User: Which surface does this binder cover? The target is a probable molybdenum cofactor guanylyltransferase from Actinomycetes, and the design is a 65-residue minibinder.

Target: MAEFAAVVLAGGRARRLGGVDKLLLPIAGRTLLDRTLDAVAAADPLVVVGPRRTTARPVRWTAEDPPGGGPLAGLQAGLARLPLEARVVAVLAGDHPHLTPATITRLLDALRAAPEAAGAVLSDSGERLQWLVGVWRAGALREAMPADVRNRPLRAVLAPLAPLTVPAIEAEASDVDTPEDLRRADPTSE

Starting binder: SDEEYDDLYEMLEYAFEKAIKTKDPSMEKILKNFYKQLFEELKNLPDLKEYLKKFQKLYEDYKSQ

Backbone model:
């Protein structure tokens, strides 16, 4: 059994660019989603929440119910697919191509060093917390989930848990929203 | 929004140009799958018919290479 499970949120409007599924955008022979999934390759299980897509590695698929319920509903659906013995879960949005396994290891190490903490999240150079780049104690997440997850901001549920913050290195925290972002994520760009 | 679709077009144009230059079979498969998904997403949105035509032409130009 791996040290952690993962829930990757790949549904809802936040993953779209102009109404189109940006997670399938190609970057040097891999999709944006596949690049994000590489960061959590060591997770077991690896759950992806959203419409099914072809991925390079095997994943467990689920979806929020009802569709379009937002990232909190997605988190609820993902947590429901984890075995009870999964004590630590990485929670990621699917559009972070600069994350690496080392990024996840740093978050896990921070959480291990603080047994009382509910989780650890990445912060960018502007000290903005990346609520969809973090690792959490699964029990703390389950206890925090409200009965009604529809149209609730994920931050409103996670922020009261007061997670540890881990500073991002370089562009780790960056997602892809613009052509410039795409070029920056392409290791073959000139 | 129109800005988002313009950005998406520019991103795809970049990706197709890279695929032509590198002749990477992995890029080709990913771009074909992305175009298929794009068509499915846009065909039922009448406000976006012009963008669907632009993306279709981009894909057809790529295939003719």
């Amino acid at each position: 059994m791996a040290e952690f499970a993962a829930v990757v949120l790949a549904g809802g409007r936040a993953r779209r660019l102009g109404g189109v599924d940006k997670l399938l955008l190609p970057i040097a022979g891999r999709t944006l989603l596949d690049r994000t999934l590489d960061a959590v390759a060591a997770a077991d299980p690896l759950v992806v929440v959203g419409p099914r897509r072809t991925t390079a590695r095997p994943v467990r698929w689920t979806a929020e119910d009802p569709p379009g319920g937002g990232p909190l509903a997605g988190l609820q659906a993902g947590l429901a697919r984890l075995p009870l013995e999964a004590r630590v879960v990485a929670v990621l949005a699917g559009d972070h191509p600069h994350l690496t396994p080392a990024t996840i290891t740093r978050l896990l190490d921070a959480l291990r060093a603080a047994p009382e903490a509910a989780g650890a999240v990445l912060s960018d150079s502007g000290e903005r917390l990346q609520w969809l780049v973090g690792v959490w104690r699964a029990g703390a997440l389950r206890e925090a989930m409200p009965a009604d997850v529809r149209n609730r901001p994920l931050r409103a549920v996670l922020a009261p848990l007061a997670p540890l913050t881990v500073p991002a290195i370089e562009a780790e925290a960056s997602d892809v929203d613009t052509p410039e972002d795409l070029r920056r994520a392409d290791p073959t760009s000139e | 929004s129109d800005e988002e679709y313009d950005d998406l077009y520019e991103m795809l144009e970049y990706a197709f140009e890279k695929a032509i230059k590198t002749k990477d079979p992995s890029m080709e498969k990913i771009l074909k799958n992305f175009y298929k998904q794009l068509f499915e997403e846009l065909k039922n949105l009448p406000d976006l018919k012009e963008y669907l035509k632009k993306f279709q032409k981009l894909y057809e130009d790529y295939k003719s290479q």

Model: Two binder helices lie across a surface made mostly of loops. One target stretch runs from Leu17 to Thr31 and includes nonpolar Val20, Leu25 and Pro26; the other runs from Asp177 to Thr188, mixing Pro179 and Leu182 with charged residues. All structures and shifts in binding here are computed, not measured.

User: Each step is compared with the incumbent, the best design so far. Would you keep or drop Y5L+D7F+Q37I? Binder Tyr5 hydrogen-bonds to the target's Gly18 backbone, while Asp7 and Gln37 touch target Pro179 and Asp21.

Model: Drop it; predicted binding suffers. No reliable pose emerges. Losing polar groups may matter, but the blame cannot be assigned to one change.

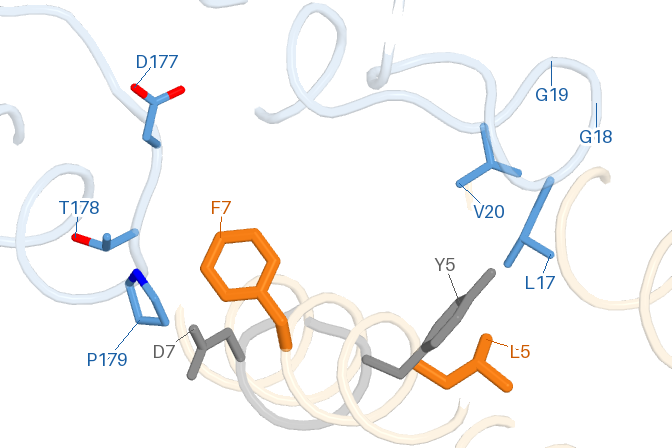
D7F and Y5L near target Gly18 and Pro179, with old side chains gray, new ones orange and target residues blue. These views use one predicted model apiece and draw its polar contacts as dashes; the discussion ignores those that don't recur across predictions.

User: Does M27L+L31I+Q37F tighten or loosen the modelled complex? Binder Met27 and Leu31 meet target Pro26, Met27 also reaches Gly29, and Gln37 lies against target Asp21.

Model: It loosens the modelled complex, and the binder's placement becomes uncertain. Shape around Pro26 may matter beyond greasiness, although Q37F could equally be responsible.

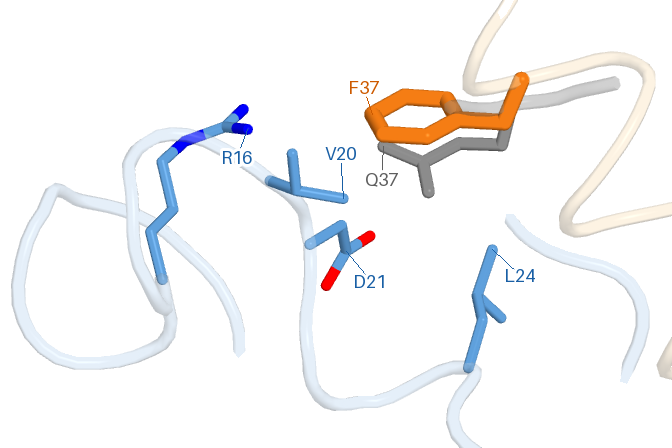
Q37F near target Val20, Asp21 and Leu24, with the variant laid onto the earlier design's pose.

User: Good or bad for binding: E10D? Binder Glu10 rests on target Pro179 and forms a salt bridge with Arg183.

Model: Bad, by prediction, with no dependable structure to inspect. Aspartate keeps the charge but is shorter and less comfortable in a helix, which may unsettle this part of the first helix.

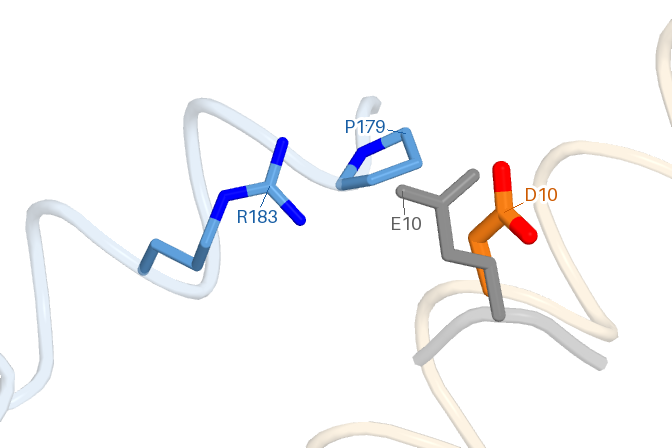
E10D beside target Pro179 and Arg183.

User: Binder Tyr14 lies against target Leu182, Arg183 and Asp186, hydrogen-bonding to the last. Would you keep Y14L?

Model: Drop it; computed binding weakens. The new contacts are unclear, but leucine has neither the broad ring nor the hydroxyl that probably suit this partly polar patch.

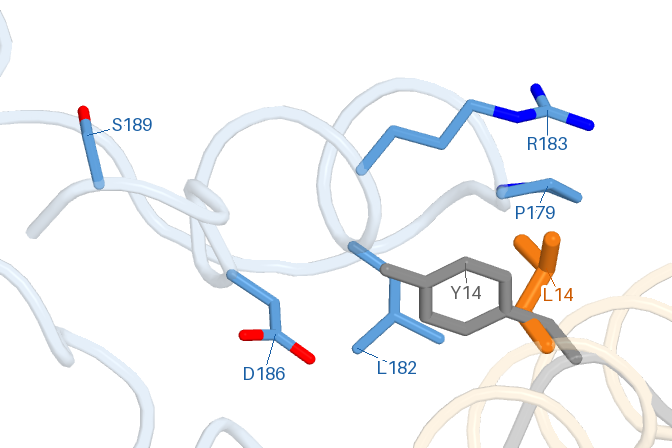
Y14L near target Leu182, Arg183 and Asp186.

User: Binder Met11 nestles among target Leu17, Leu25, Asp177, Thr178, Pro179 and Leu182. Does M11G tighten or loosen the complex?

Model: It loosens the predicted complex, leaving no trustworthy pose. Glycine presumably empties the space where both target stretches meet, and it also tends to destabilize helices.

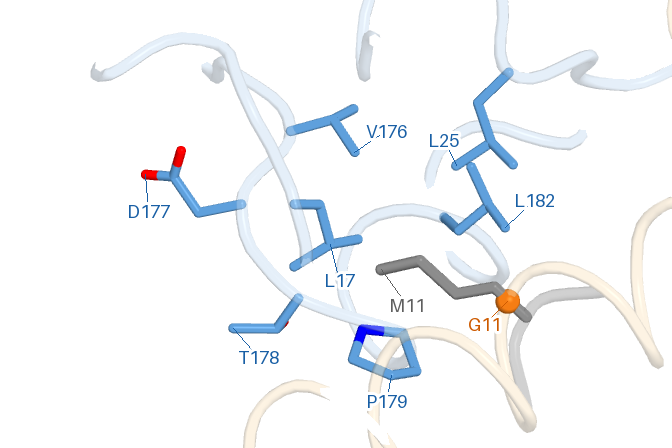
M11G among target Leu17, Leu25, Pro179 and Leu182.

User: Is M11F, in that same nonpolar cluster, good or bad?

Model: Bad for predicted binding, and the docking is again unresolved. With glycine also losing, I infer that the site needs filling, but by something more pliable than a rigid ring.

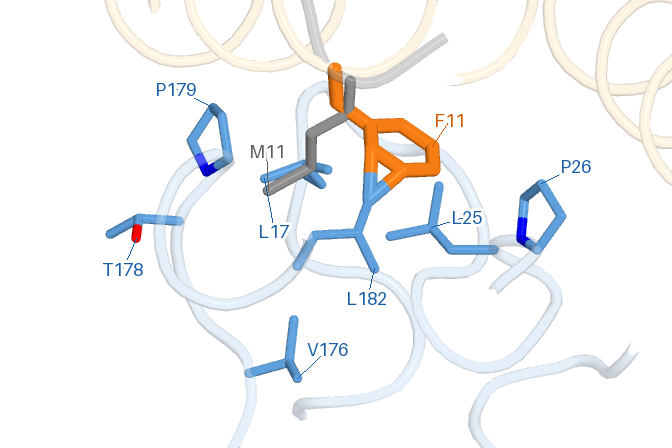
M11F among target Leu17, Leu25, Pro26 and Leu182.

User: Keep or drop L8Q? Binder Leu8 touches target Leu17 and Val20.

Model: Drop it; binding is expected to suffer. The model settles on no clear arrangement. Glutamine would put an amide against hydrocarbon side chains, probably shedding water without gaining hydrogen bonds in return.

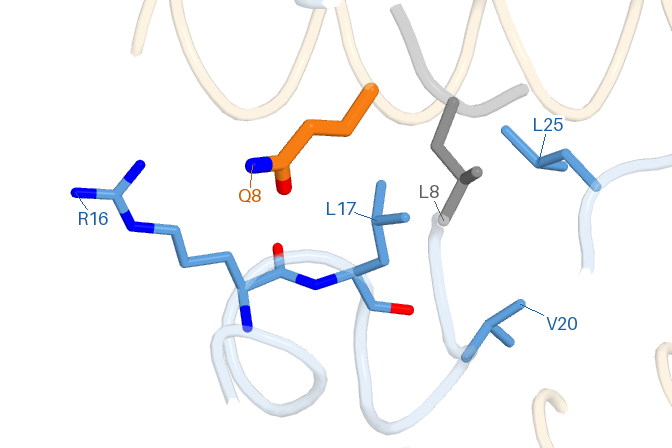
L8Q near target Leu17 and Val20.

User: Binder Glu4 touches target Leu17, Lys18 hydrogen-bonds to target Thr188, and Gln37 meets target Asp21. Is the complex tighter or looser with E4F+K18Q+Q37F?

Model: Looser in the model, with contacts too uncertain to read. Every variant with a nonpolar residue at binder position 37 has lost so far, but always with other changes, so that is only suggestive.

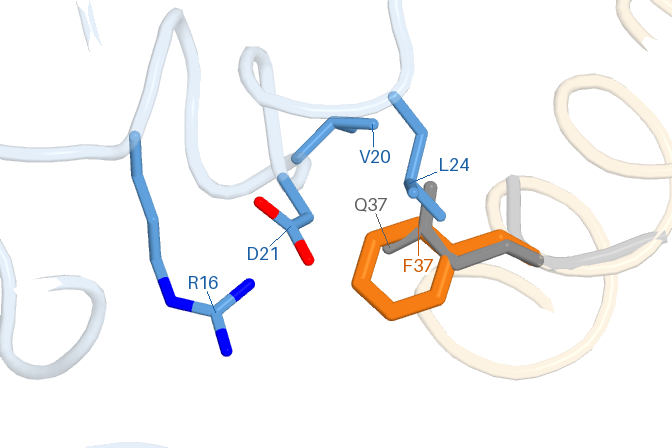
Q37F near target Asp21 and Leu24, with the variant superimposed on the earlier design's pose.

User: Binder Asp7 sits against target Pro179. Good or bad: D7E?

Model: Bad, the prediction says, and it offers no firm pose. Since the charge is unchanged, the extra length may fit poorly beside the proline.

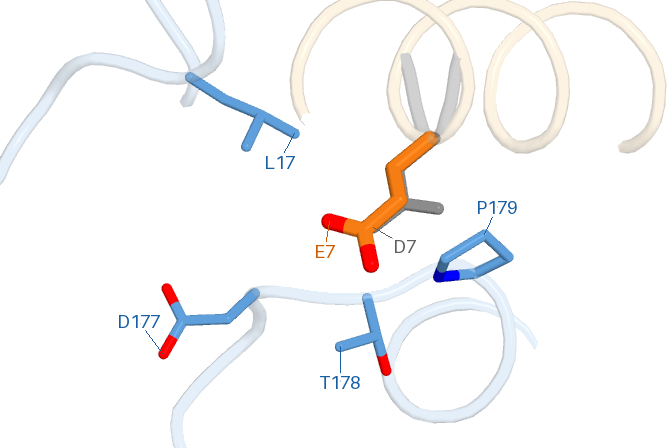
D7E near target Asp177, Thr178 and Pro179.

User: Binder Glu41, on the second helix, only grazes target Gly19. Would you keep E41V or drop it?

Model: Keep it; predicted binding improves greatly, making this the incumbent. Val41 sits against target Gly19 and Val20, a patch that probably suits a nonpolar group better than a carboxylate. Binder Gln37 gains contact with Val20 and a hydrogen bond to the target's Asp21 backbone, and Lys18 settles against target Thr188, though binder Leu38 loses Val20.

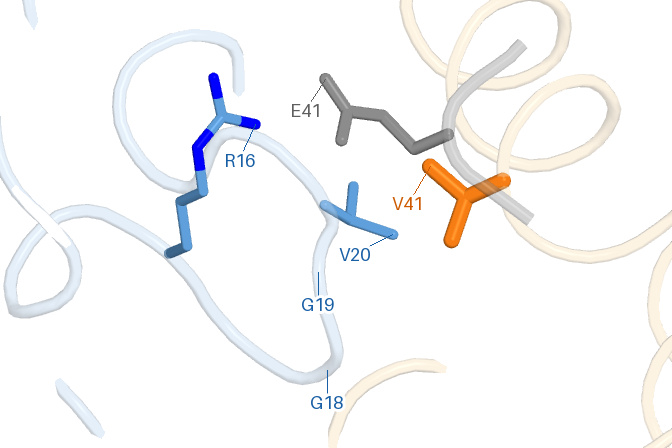
E41V beside target Gly19 and Val20.

User: Binder Leu45 is in a loop and makes no lasting target contact. Does L45N tighten or loosen things?

Model: It tightens the modelled complex and joins E41V in the incumbent. Asn45 has no stable target contact either, but binder Ser26 now meets target Gly29, and Leu38 regains Val20. The effect looks indirect; perhaps asparagine suits the loop better.

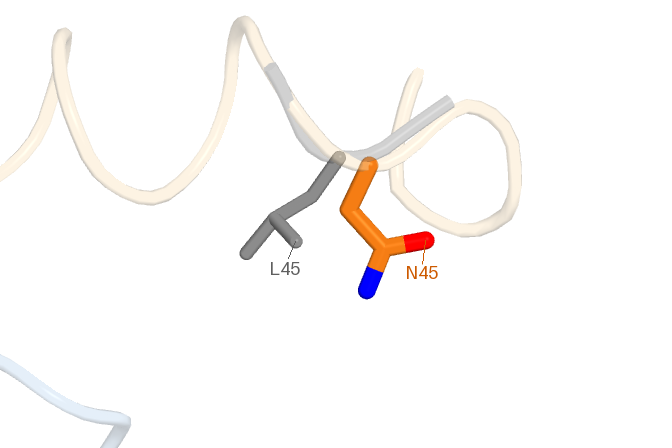
L45N, with no target residue close enough to be drawn.

User: In this incumbent, binder Val41 touches target Val20. Good or bad: V41M?

Model: Very bad for computed binding. Met41 reaches both Gly19 and Val20 of the target, so the contacts do not explain the loss. The longer chain may fit awkwardly among its present neighbours.

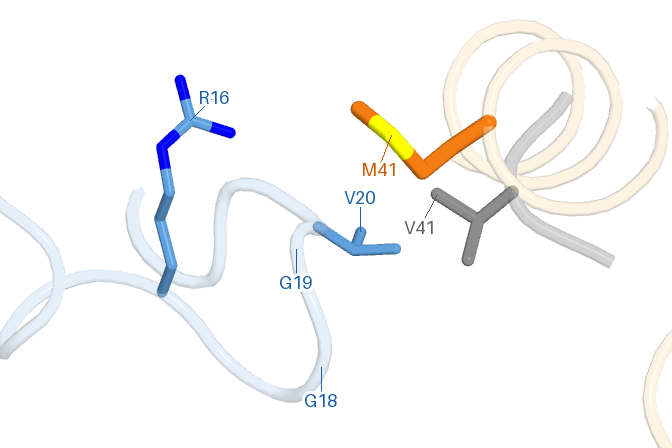
V41M beside target Gly19 and Val20.

User: Would you keep E10K? Binder Glu10 still touches target Pro179 and pairs with Arg183.

Model: Either way; predicted binding hardly shifts, so the incumbent retains Glu10. Lys10 loses the salt bridge but still touches Pro179. That suggests the charge pair is dispensable, and that aspartate's trouble lies in its length or helix preference.

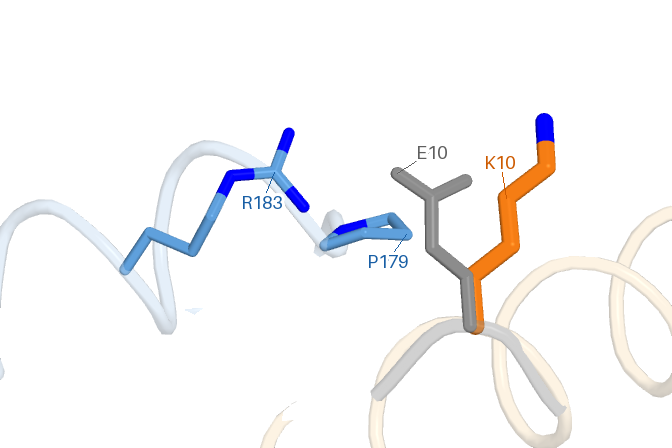
E10K beside target Pro179 and Arg183.

User: Binder Ser26 touches target Gly29, while Leu38 and Val41 share target Val20. Does S26N+L38V+V41M tighten or loosen the complex?

Model: It tightens the predicted complex, and all three changes enter the incumbent. Val38 holds Val20, Met41 covers Gly19 and Val20, and Asn26 only brushes Gly29. Binder Tyr14 and Phe34 pick up target Leu182 and Pro26 respectively, while Tyr5 loses its hydrogen bond to Gly18. Since V41M alone does badly, a smaller residue 38, about a helical turn away, may make room for methionine, although no variant isolates that pairing.

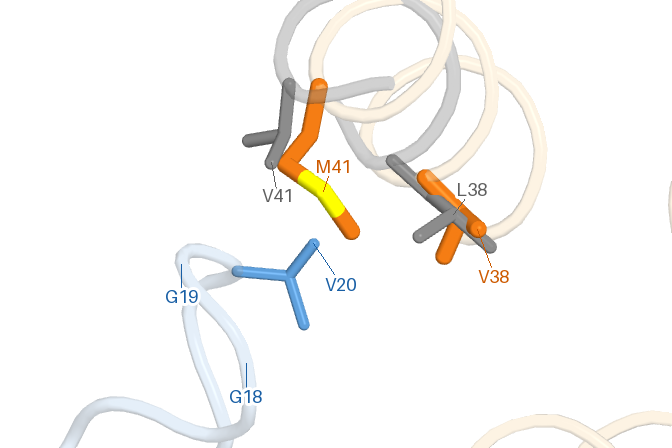
V41M and L38V near target Gly18, Gly19 and Val20.

User: Good or bad: E10Y+F34R+Q37K? Binder Glu10 meets target Pro179 and Arg183; Phe34 covers target Val20, Leu24, Leu25 and Pro26; Gln37 touches Val20 and bonds to the Asp21 backbone.

Model: Bad, by a wide predicted margin, and no convincing pose remains. Putting charged arginine into Phe34's nonpolar site is a plausible cause, though the other changes may contribute.

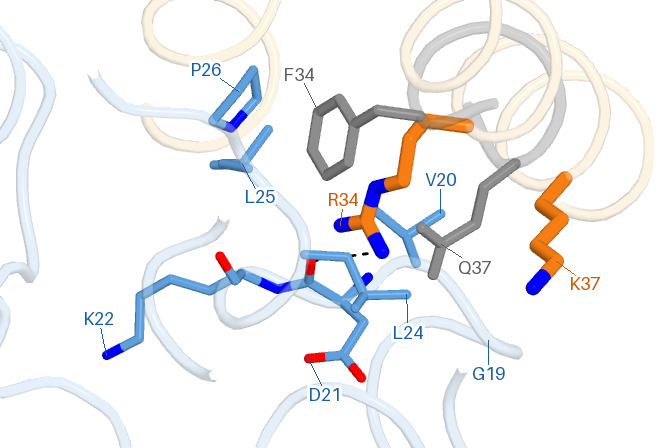
F34R and Q37K near target Val20, Asp21, Leu24 and Leu25.

User: Keep or drop E4D+M27Y+Q37E? Binder Glu4 now hydrogen-bonds to the target's Gly18 backbone, Met27 spans target Pro26, Ala28 and Gly29, and Gln37 holds Val20 and the Asp21 backbone.

Model: Drop it; computed binding falls sharply. Asp4 merely skims Gly18, Tyr27 keeps Pro26 and Gly29 but not Ala28, and Glu37 shifts to target Leu24. Binder Ile30 also loses Gly29. The two missing backbone hydrogen bonds may account for part of the fall.

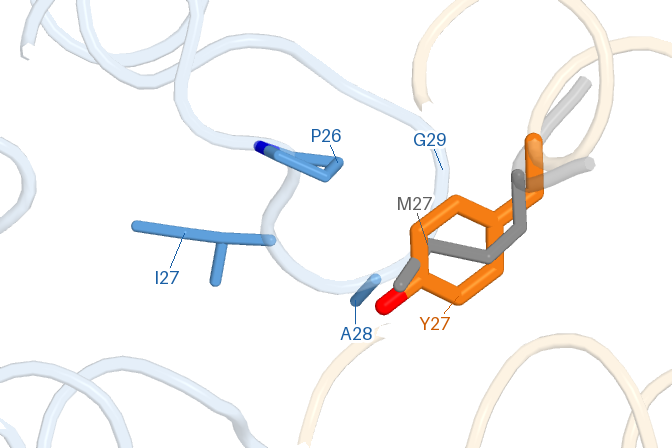
M27Y near target Pro26, Ala28 and Gly29.

User: Does F34I tighten or loosen the complex? Binder Phe34 still lies across target Val20, Leu24, Leu25 and Pro26.

Model: It loosens the modelled complex greatly. Ile34 keeps only Leu25, and binder Met11, Tyr14 and Ile30 lose target Leu25, Leu182 and Gly29 respectively. Being nonpolar is apparently not enough; the ring's breadth probably helps seat both helices.

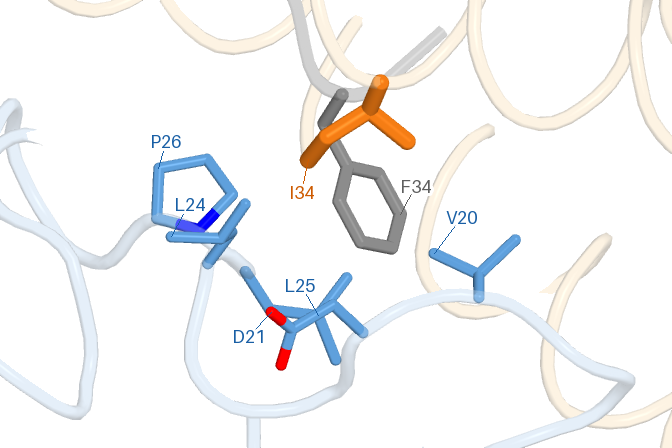
F34I near target Val20, Leu24, Leu25 and Pro26.

User: Which design ranks best overall?

Model: The incumbent carrying S26N+L38V+E41M+L45N relative to the start, with far better predicted binding and a confidently modelled interface.

Its sequence: SDEEYDDLYEMLEYAFEKAIKTKDPNMEKILKNFYKQVFEMLKNNPDLKEYLKKFQKLYEDYKSQ

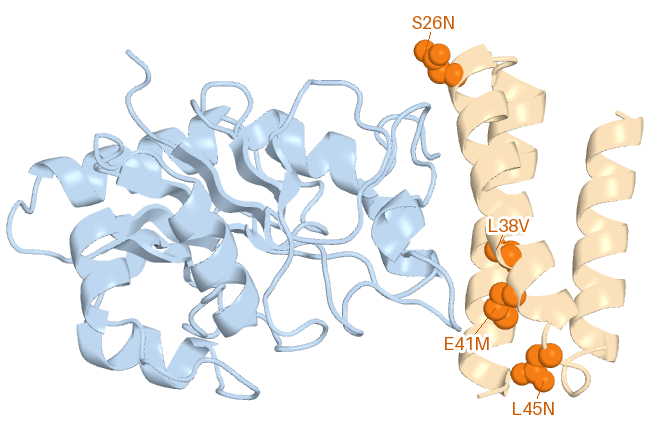
The whole final complex, with the target pale blue, the binder pale orange and side chains that differ from the start as orange spheres.

User: What does this target want from a binder?

Model: The predictions favor a nonpolar core of well-matched shapes: binder Leu8 against target Leu17 and Val20, flexible Met11 between the two target stretches, and aromatic Phe34 across Val20, Leu24, Leu25 and Pro26. Binder Met27, Ile30 and Leu31 also cover Pro26, though none is tested alone. Nonpolar coverage of target Gly19 and Val20 from position 41 gives the largest computed gain, and its size seems best chosen together with position 38.

Around that core, they favor binder Tyr14 reaching target Asp186, short Asp7 beside Pro179, and a long side chain of either charge at position 10. The best design also hydrogen-bonds to the target backbone through Glu4, Lys18 and Gln37, whose individual worth is unresolved. The predictions argue against putting polar groups in the core, emptying or stiffening position 11, and trading the rings at 14 and 34 for smaller aliphatic side chains.